Engineer: The target is a 3-hydroxyacyl-ACP dehydratase from a Pseudomonadota bacterium, or possibly one domain of it, and the design is an 82-residue minibinder.

Target: MKLPLPVEKLIPHQKPMCLVDRLVEFKDQGGTVEARVLPGQILVDDDGCLETLAVAEMIAQAYAAVKGYGDRLAGRPVKQGFWVGIRKIQFHQAVFAGDNLRIHVNTVGNIAGFAVVEGVVTHKSDIIAEGQIKLWVKEDEPGGIFAERQ

Starting design: NIPIKYLTVVILIYLAAKPIKKLKMTAEEFRREFGGYFPLPKEAIDLAEKVAKSGLSRDEKLEFIAEEAKKNNWAKYYPDDN

Co-folded model of the target and the binder:
Amino acid sequence: MKLPLPVEKLIPHQKPMCLVDRLVEFKDQGGTVEARVLPGQILVDDDGCLETLAVAEMIAQAYAAVKGYGDRLAGRPVKQGFWVGIRKIQFHQAVFAGDNLRIHVNTVGNIAGFAVVEGVVTHKSDIIAEGQIKLWVKEDEPGGIFAERQ
Amino acid sequence: NIPIKYLTVVILIYLAAKPIKKLKMTAEEFRREFGGYFPLPKEAIDLAEKVAKSGLSRDEKLEFIAEEAKKNNWAKYYPDDN
């Protein structure tokens, strides 16, 4: 599978709940996902401002895309995960419709079925937001959600 | 300010209220269509619908959610940070 790839092919989220667009970089324990913020998106208000708390969900979806890609490369079944904790989150700049974001994620640990993920969100060269979140990885055996390739 | 142990559930409820409002959904419709994306108890999704229909400001919504999450002890469903 060549990058970039649409995130909708890598995670179960579909529009309008898929908030990020493409996986563009994959490396050991991490990767980079792109997201264009558009008017009318589910977490963009009528003034064109992205809800700042949406960044935590975007980090979670970016990690899910990185993990889904890595599992597919390794022939492992894709597992569903849920955002279940925030260790910290900081916001530095507002985000508006028209902004192109990069979400840089890196796994910092795994404990008893929880992934701990660090995310840094950038616009151009500016850090917009950063955080650490916990995701619960659901025990899942269907072999089927993304099993036969899209 | 939201106590740290409630931060996850408060943010999840707040974020769930956005699609409920934009797509004009009931809690039941949201549970069916998008419930798999949000690890929330059923009653928390009912709260998200109430918030979506409330007309409250952002800060008022977050404060209201935090008070309800504390009253219902919803932090117990989420792992501690250590």
């Amino acid at each position: 599978m060549k990058l970039p790839l649409p995130v909708e092919k890598l995670i179960p989220h579909q529009k309008p709940m898929c908030l990020v667009d493409r996986l563009v970089e994959f490396k050991d324990q991490g990767g980079t996902v792109e997201a264009r913020v558009l008017p009318g998106q589910i977490l963009v208000d009528d003034d064109g401002c992205l809800e700042t708390l949406a960044v935590a969900e975007m980090i979670a979806q970016a990690y899910a895309a990185v993990k889904g890609y890595g599992d597919r490369l390794a022939g492992r079944p894709v597992k569903q995960g849920f955002w279940v904790g925030i260790r910290k989150i900081q916001f530095h700049q507002a985000v508006f419709a028209g902004d192109n974001l990069r979400i840089h994620v890196n796994t910092v640990g795994n404990i008893a079925g929880f992934a701990v993920v660090e995310g840094v969100v950038t616009h151009k060269s500016d850090i917009i937001a950063e955080g650490q979140i916990k995701l619960w990885v659901k025990e899942d055996e269907p072999g089927g959600i993304f099993a036969e390739r899209q | 300010n939201i106590p740290i142990k409630y931060l996850t559930v408060v943010i999840l409820i707040y974020l769930a209220a956005k699609p409920i409002k934009k797509l004009k959904m009931t809690a039941e419709e949201f549970r069916r269509e998008f419930g798999g994306y949000f690890p929330l108890p059923k009653e928390a999704i009912d709260l998200a619908e109430k918030v979506a229909k409330s007309g409250l400001s952002r800060d008022e919504k977050l404060e209201f959610i935090a008070e309800e999450a504390k009253k219902n002890n919803w932090a117990k469903y989420y792992p501690d940070d250590n």

How does the binder sit?

Analyst: Every structure and outcome here is computed, and none is measured. The binder's first helix lies across the target's I42, L43, L53 and the strand from W83 to I86. Its second helix covers the target loop bearing H13, P16 and M17. Binder K18 and R58 form salt bridges with target E51, and the binder's tail reaches target R87, F114 and K134.

Engineer: Call the best design so far the parent. What happens with L15K, G36H and P79L?

Analyst: L15, in the first helix, rests against the target's L43, L53 and W83. G36, in the second, grazes target Q80 and F82, and the tail's P79 meets target V84 and F114. The mutant is far less likely to bind, by the model, and has no reliable placement. A charged lysine in a hydrophobic patch is a plausible cause, though the mutations aren't separated.

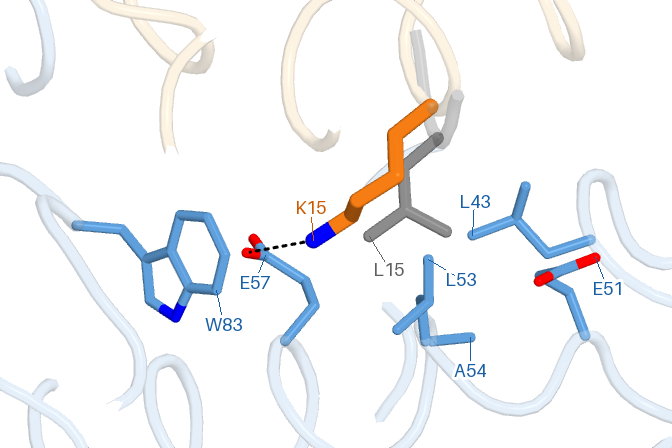
L15K, with the old side chain gray, the new one orange, and target residues including L43, L53 and W83 blue. Dashes in these pictures mark polar contacts in a single prediction; only those that persist from model to model count as bonds in the text.

Engineer: And G36S alone?

Analyst: The glycine only skims the target's Q80 and F82. The mutant performs about the same in silico, so the parent stays. Serine makes no lasting contact, which suggests room for a small side chain but little to gain from it.

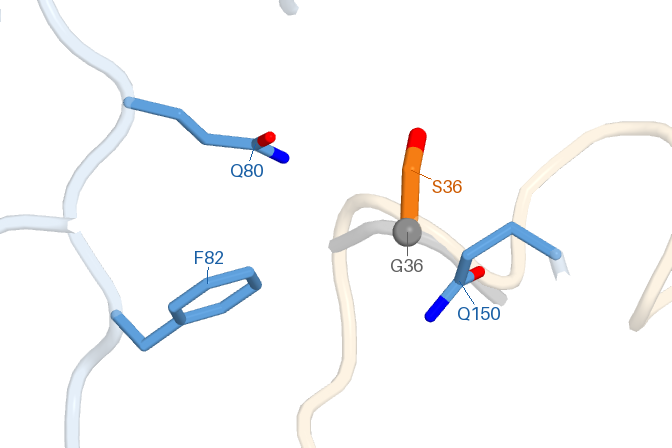
G36S near the target's Q80, F82 and Q150.

Engineer: What about T8A, K18R and D81R?

Analyst: In the first helix, T8 touches the target's V84 and G85 and hydrogen bonds to its I86 backbone, while K18 meets target L43 and pairs with E51. The tail's D81 pairs with target R87. The modelled interface deteriorates sharply, leaving no dependable pose. Alanine lacks threonine's hydroxyl, and R81 would bring like charges together, so either could contribute.

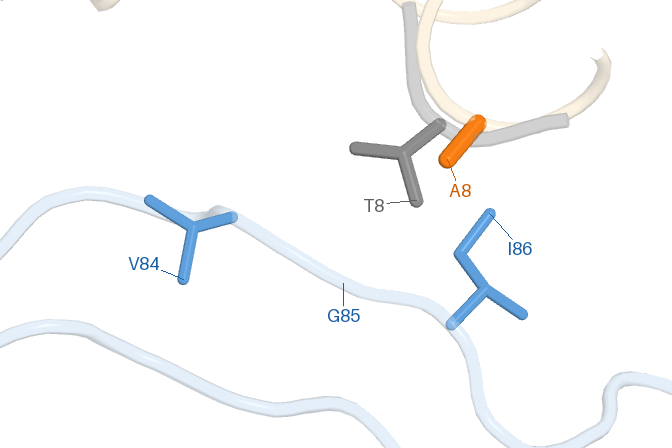
T8A, laid onto the parent's pose, beside the target's V84, G85 and I86.

Engineer: How do K22W, L23W and Y37L fare?

Analyst: K22 and L23, late in the first helix, both touch the target's I42, and K22 hydrogen bonds to its backbone at Q41 and V44. Y37, in the second helix, covers target H13 and M17. This is a much poorer predicted binder, with no trustworthy docking. Adjacent tryptophans may crowd the I42 loop, but the blame can't be apportioned.

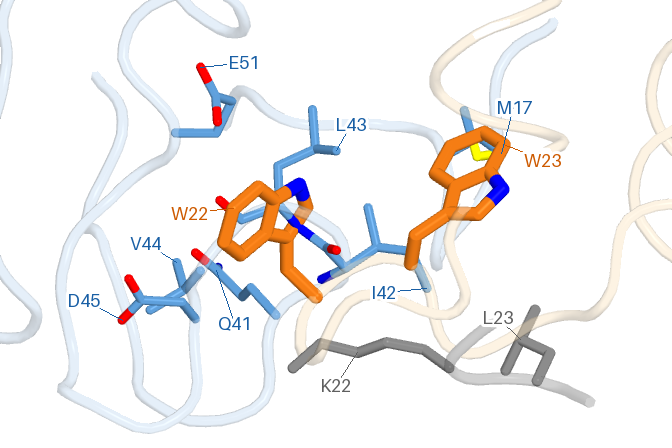
K22W and L23W, laid onto the parent's pose, by the target's Q41, I42, L43 and V44.

Engineer: What does L15Y do by itself?

Analyst: It replaces the leucine nestled among the target's L43, L53 and W83. That is predicted to destabilize the complex greatly, and no convincing arrangement emerges. The patch probably struggles to accommodate a larger, rigid ring with a polar tip.

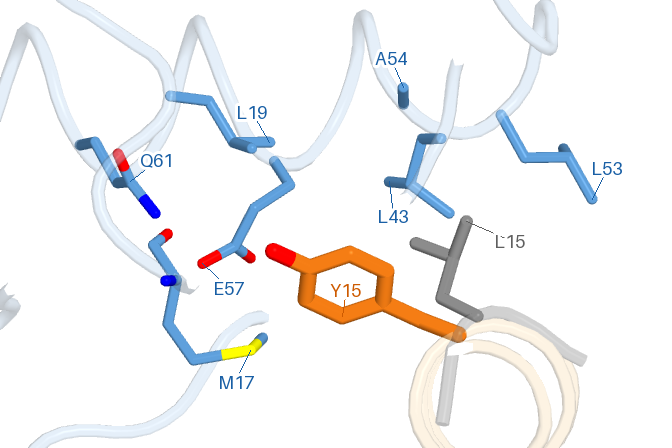
L15Y among target residues including L43, L53, A54 and E57.

Engineer: Suppose the mutations are R58Y, D80S and D81G.

Analyst: R58, in the fourth helix, pairs with the target's E51. In the tail, D80 has a backbone hydrogen bond with target K134, and D81 pairs with target R87. The mutant underperforms in silico. Y58 leans on target L53, while S80 and G81 merely brush K134. Binder Y77 gains target I145, but contacts with target V84 and F114 are lost. The new nonpolar contacts apparently don't make up for the missing salt bridges and other losses.

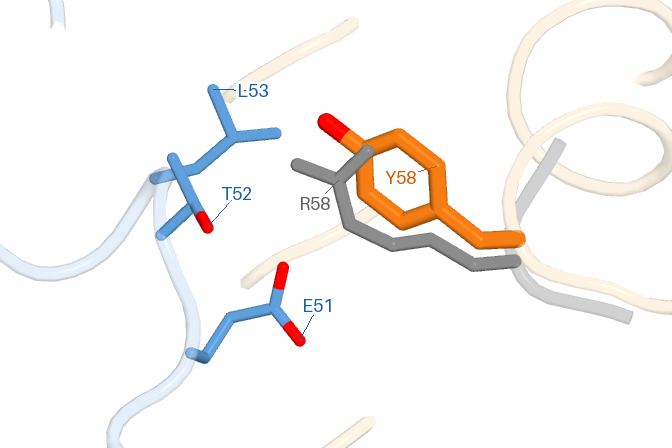
R58Y beside the target's E51, T52 and L53.

Engineer: And Y78M, in the tail?

Analyst: The tyrosine lies against the target's V84. The mutant is a poorer predicted binder. Methionine hardly reaches target W83 and V84, and binder D81 loses its salt bridge to target R87. New contacts from binder T8 and K22 don't compensate. A ring may steady the tail better than a flexible chain does.

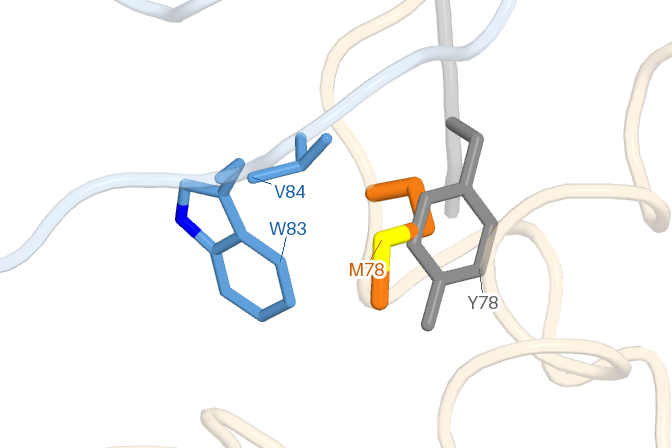
Y78M near the target's W83 and V84.

Engineer: What comes of K22L?

Analyst: The lysine touches the target's I42 and bonds to its backbone at Q41 and V44. The modelled interface deteriorates. Leucine keeps the I42 contact but has no side-chain donor for hydrogen bonds, which probably matters against exposed backbone. Other contacts rearrange too, with binder Y37 trading target M17 for P12.

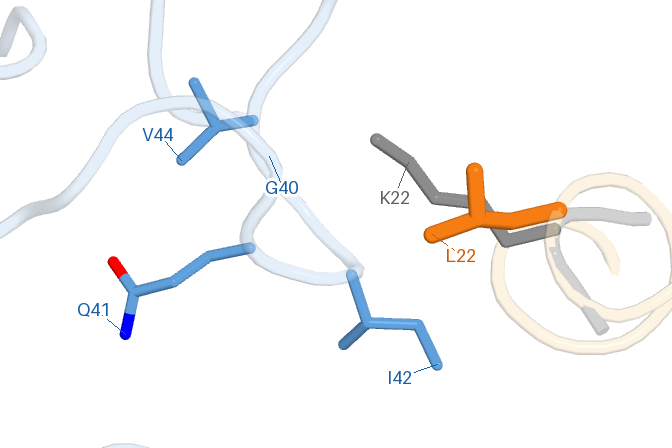
K22L beside the target's G40, Q41, I42 and V44.

Engineer: And L15A?

Analyst: This again changes the leucine against the target's L43, L53 and W83. By the model, binding becomes far less likely, and the binder finds no settled position. Alanine presumably leaves the patch unfilled. Taken with the tyrosine result, that suggests a need for a hydrophobic side chain of about leucine's size and shape.

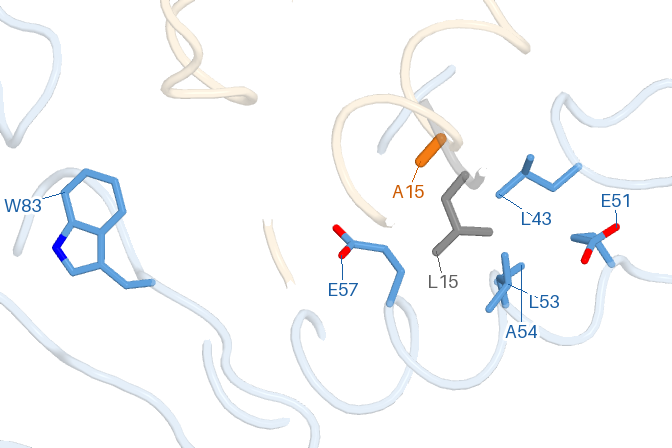
L15A among target residues including L43, L53 and W83.

Engineer: What does P19V do?

Analyst: P19 sits within the first helix, touching the target's M17 and I42. The mutation is predicted to stabilize the complex, and this mutant becomes the parent. Valine keeps only I42, while binder K18 loses target L43 and binder K22 loses its bond to target Q41. The contacts don't explain the gain. Valine may help the helix by restoring the backbone hydrogen bond that proline cannot donate.

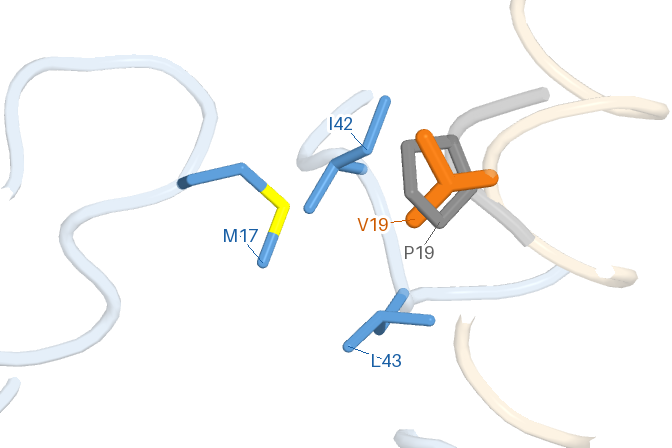
P19V near the target's M17, I42 and L43.

Engineer: With V19 in place, how about F34K?

Analyst: F34, in the second helix, covers the target's P16 and M17. The modelled interface is essentially unchanged, and the parent stays. Lysine still touches M17, probably through its hydrocarbon stem, and binder V19 now reaches M17 too. The ring seems dispensable here.

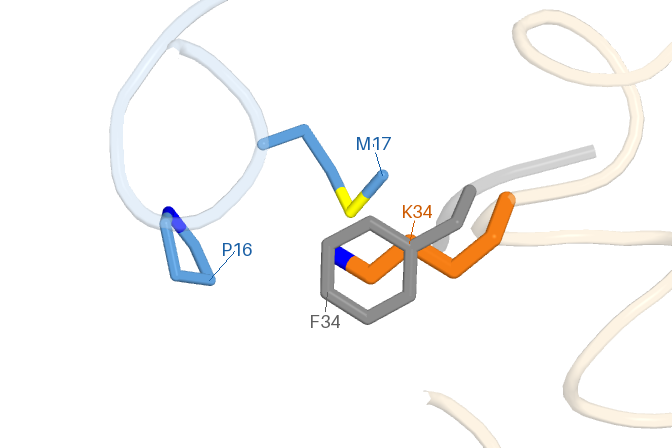
F34K beside the target's P16 and M17.

Engineer: What about L7F, Y14F and Y78F?

Analyst: In the first helix, L7 touches the target's I86, and Y14 lies over target E51 and L53, hydrogen bonding to E51. Y78 meets target V84 and F146. The mutant is about as likely to bind, by the model, and isn't kept. The phenylalanines retain those contacts except for the hydrogen bond and F146, so neither tyrosine hydroxyl looks essential.

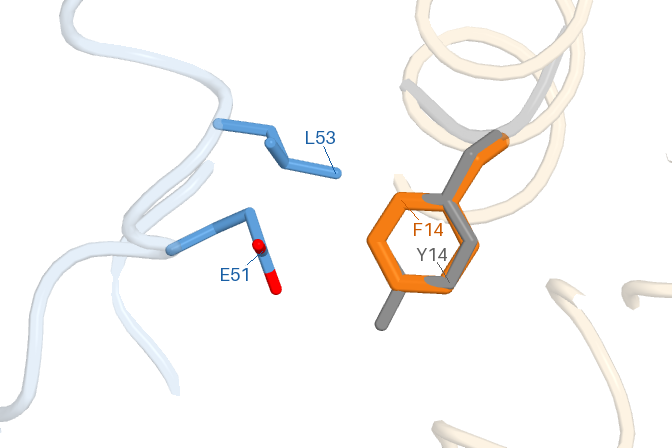
Y14F beside the target's E51 and L53.

Engineer: And L23Y, G36K and L40F?

Analyst: L23 touches the target's I42, G36 skims target F82, and L40, in the loop after the second helix, has no regular partner. The mutant underperforms its parent in silico. Y23 keeps I42, K36 holds nothing, and F40 meets target F146, as do binder V9 and P41. These contacts don't account for the decline, but they show that touching more of the target needn't help.

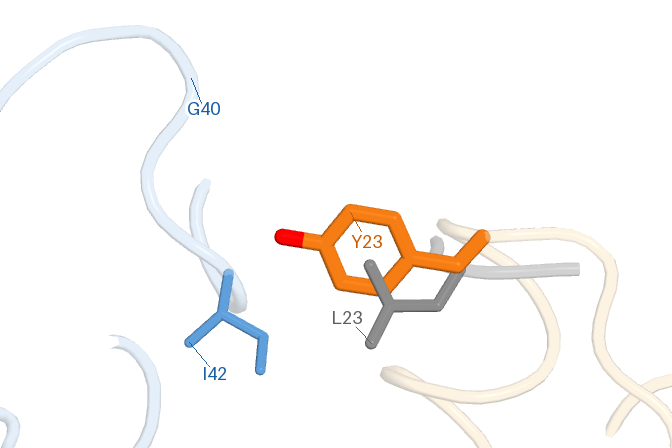
L23Y near the target's G40 and I42.

Engineer: How do K18H, L62V and D81T turn out?

Analyst: K18 forms a salt bridge with the target's E51. L62, in the fourth helix, grazes target L53, and D81 in this parent touches target K134. Together they are predicted to destabilize the complex. H18 instead meets target L43 and bonds to the I42 backbone, V62 loses touch, and T81 only brushes K134. Shorter, mostly uncharged histidine is a weak partner for glutamate, which may be part of the cost.

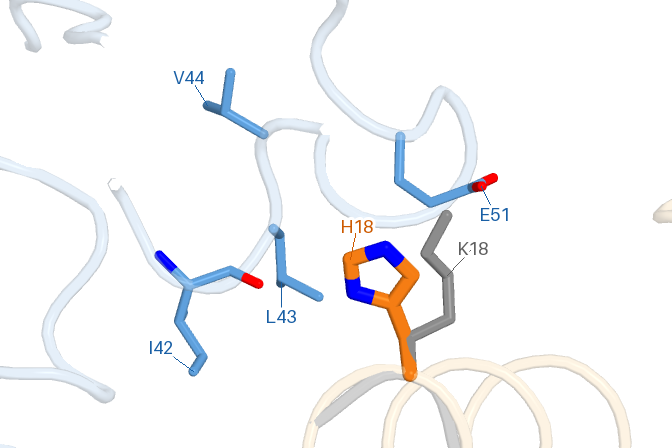
K18H among the target's I42, L43, V44 and E51.

Engineer: What about K22D, F34H and D81E?

Analyst: K22 touches the target's I42 and bonds to its V44 backbone, F34 covers target P16 and M17, and D81 meets target K134. The result is a poorer predicted binder. D22 keeps I42 but bonds to the target's L43 backbone, H34 keeps only M17, and E81 makes glancing contact. Binder K18 also loses its salt bridge to target E51. The new acid at 22 might disturb that pairing, though it isn't tested alone.

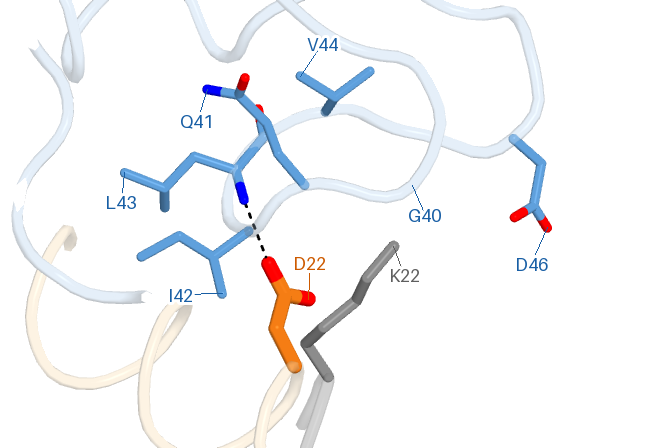
K22D by the target loop that includes I42, L43 and V44.

Engineer: And G36Q, P39N and Y77R?

Analyst: G36 skims the target's F82. P39, just after the second helix, touches target F82 and F146, and the tail's Y77 grazes target I145 and F146. The modelled interface improves, making this the new parent. Q36 has no fixed partner, N39 keeps F82, and R77 just reaches target Q150. Elsewhere, binder I4 gains target I86 and binder Y78 gains target W136. The benefit may be an indirect reseating, and no single mutation can take the credit.

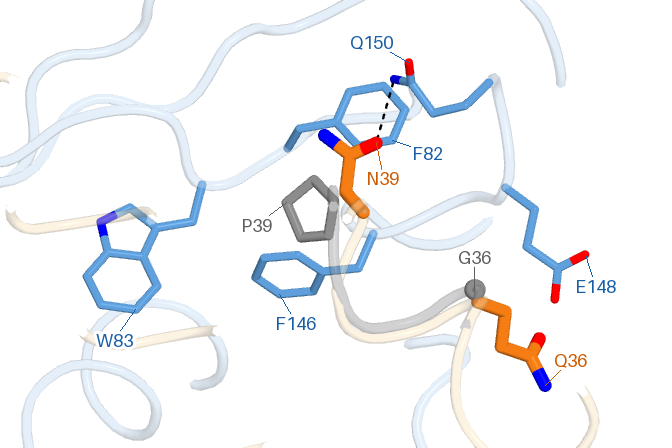
P39N and G36Q near target residues including F82, W83 and F146.

Engineer: What does I4G do to that parent?

Analyst: I4, early in the first helix, rests on the target's I86. The mutant is less likely to bind, by the model. Glycine gives up that contact, and although binder I11 picks up I86, binder T8 and I11 both lose target W83, and T8 loses V84. The isoleucine probably helps seat the helix along the strand, and glycine may also fray it.

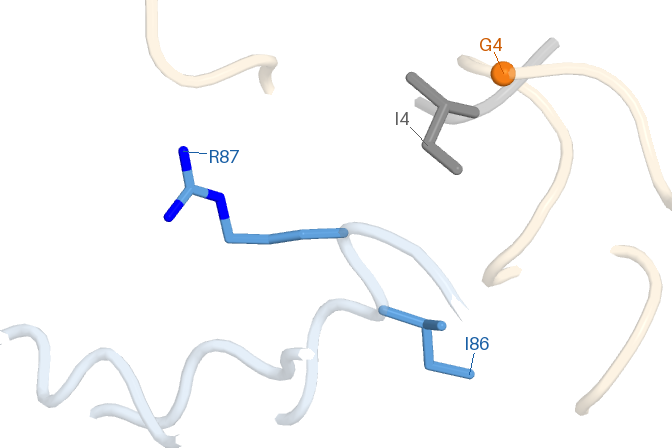
I4G beside the target's I86 and R87.

Engineer: How about T8N, L15F and Y37M?

Analyst: T8 touches the target's W83 and V84 and bonds to its I86 backbone. L15 meets target L43, L53 and A54, and Y37 covers target H13 and M17. The mutant underperforms badly in silico. Yet N8 bonds to the target backbone at V84 and I86, F15 extends to target E57, and M37 keeps the old contacts. Binder Y14, K22 and N39 each lose an interaction. An oversized ring at 15 may displace the helix, consistent with L15Y, but it isn't isolated.

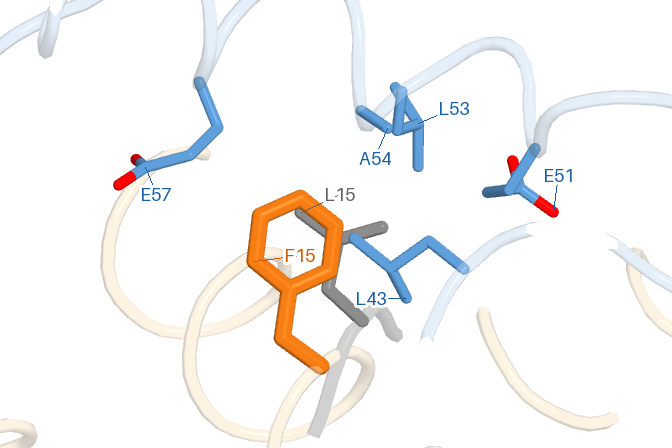
L15F among target residues including L43, L53, A54 and E57.

Engineer: And K18Q, Q36E and N39S?

Analyst: K18 pairs with the target's E51, Q36 has no consistent contact, and N39 touches target F82. The modelled interface deteriorates, so the parent stays. Q18 only brushes target L43 and E51, E36 grazes target P12, Q80 and F82, and S39 keeps F82. The lost salt bridge is the likeliest cause, though the others may contribute.

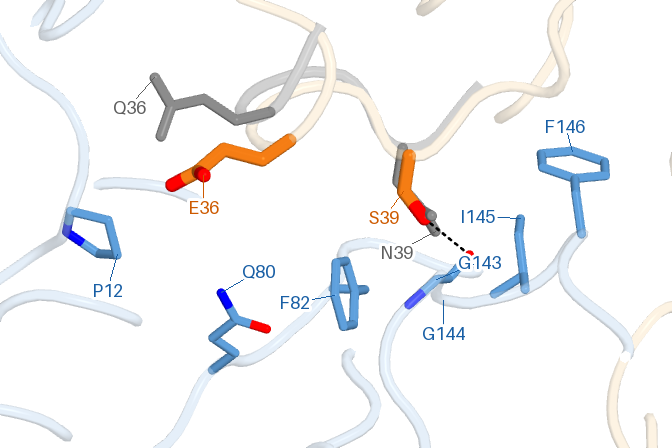
N39S and Q36E near target residues including P12, Q80 and F82.

Engineer: Which design comes out best overall?

Analyst: The one carrying P19V, G36Q, P39N and Y77R. It is a far better predicted binder than the start, and its interface is modelled with confidence.

Final design: NIPIKYLTVVILIYLAAKVIKKLKMTAEEFRREFGQYFNLPKEAIDLAEKVAKSGLSRDEKLEFIAEEAKKNNWAKRYPDDN

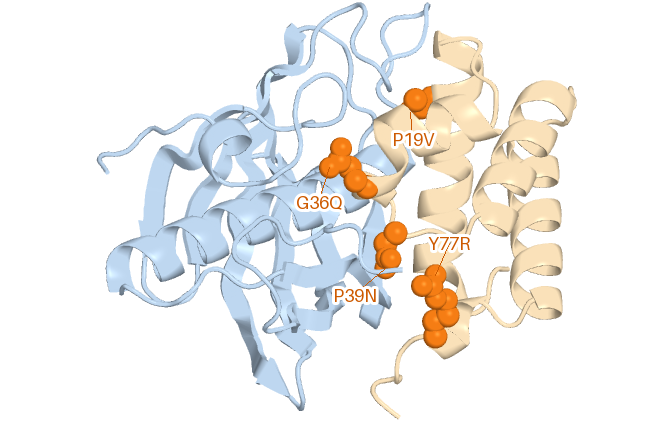
The final complex, with the target pale blue, the binder pale orange, and side chains that differ from the start as orange spheres.

Engineer: So what does this target want from a binder?

Analyst: The predictions favor a helix with a hydrophobic face running from the target's I86 past W83 and L53 to I42, supplied by binder I4, L7, I11, L12, L15, V19 and L23. Leucine at 15 is the clearest preference, and valine does better than proline at 19.

Around that face, they favor K22 bonding to the target's backbone and a ring at 78 against target V84. T8's bond to the target's I86 backbone, and K18 and R58 pairing with target E51, also look useful, though that evidence comes from combined mutations. Binder F34, Y37 and F38 cover target M17, with 34 tolerating lysine, and positions 7, 14 and 78 accept phenylalanine. Q36, N39 and R77 are favored only as a set.

The predictions argue against a tiny or bulky side chain at 15, glycine at 4, leucine at 22, methionine at 78, and giving up the charges that face the target's E51.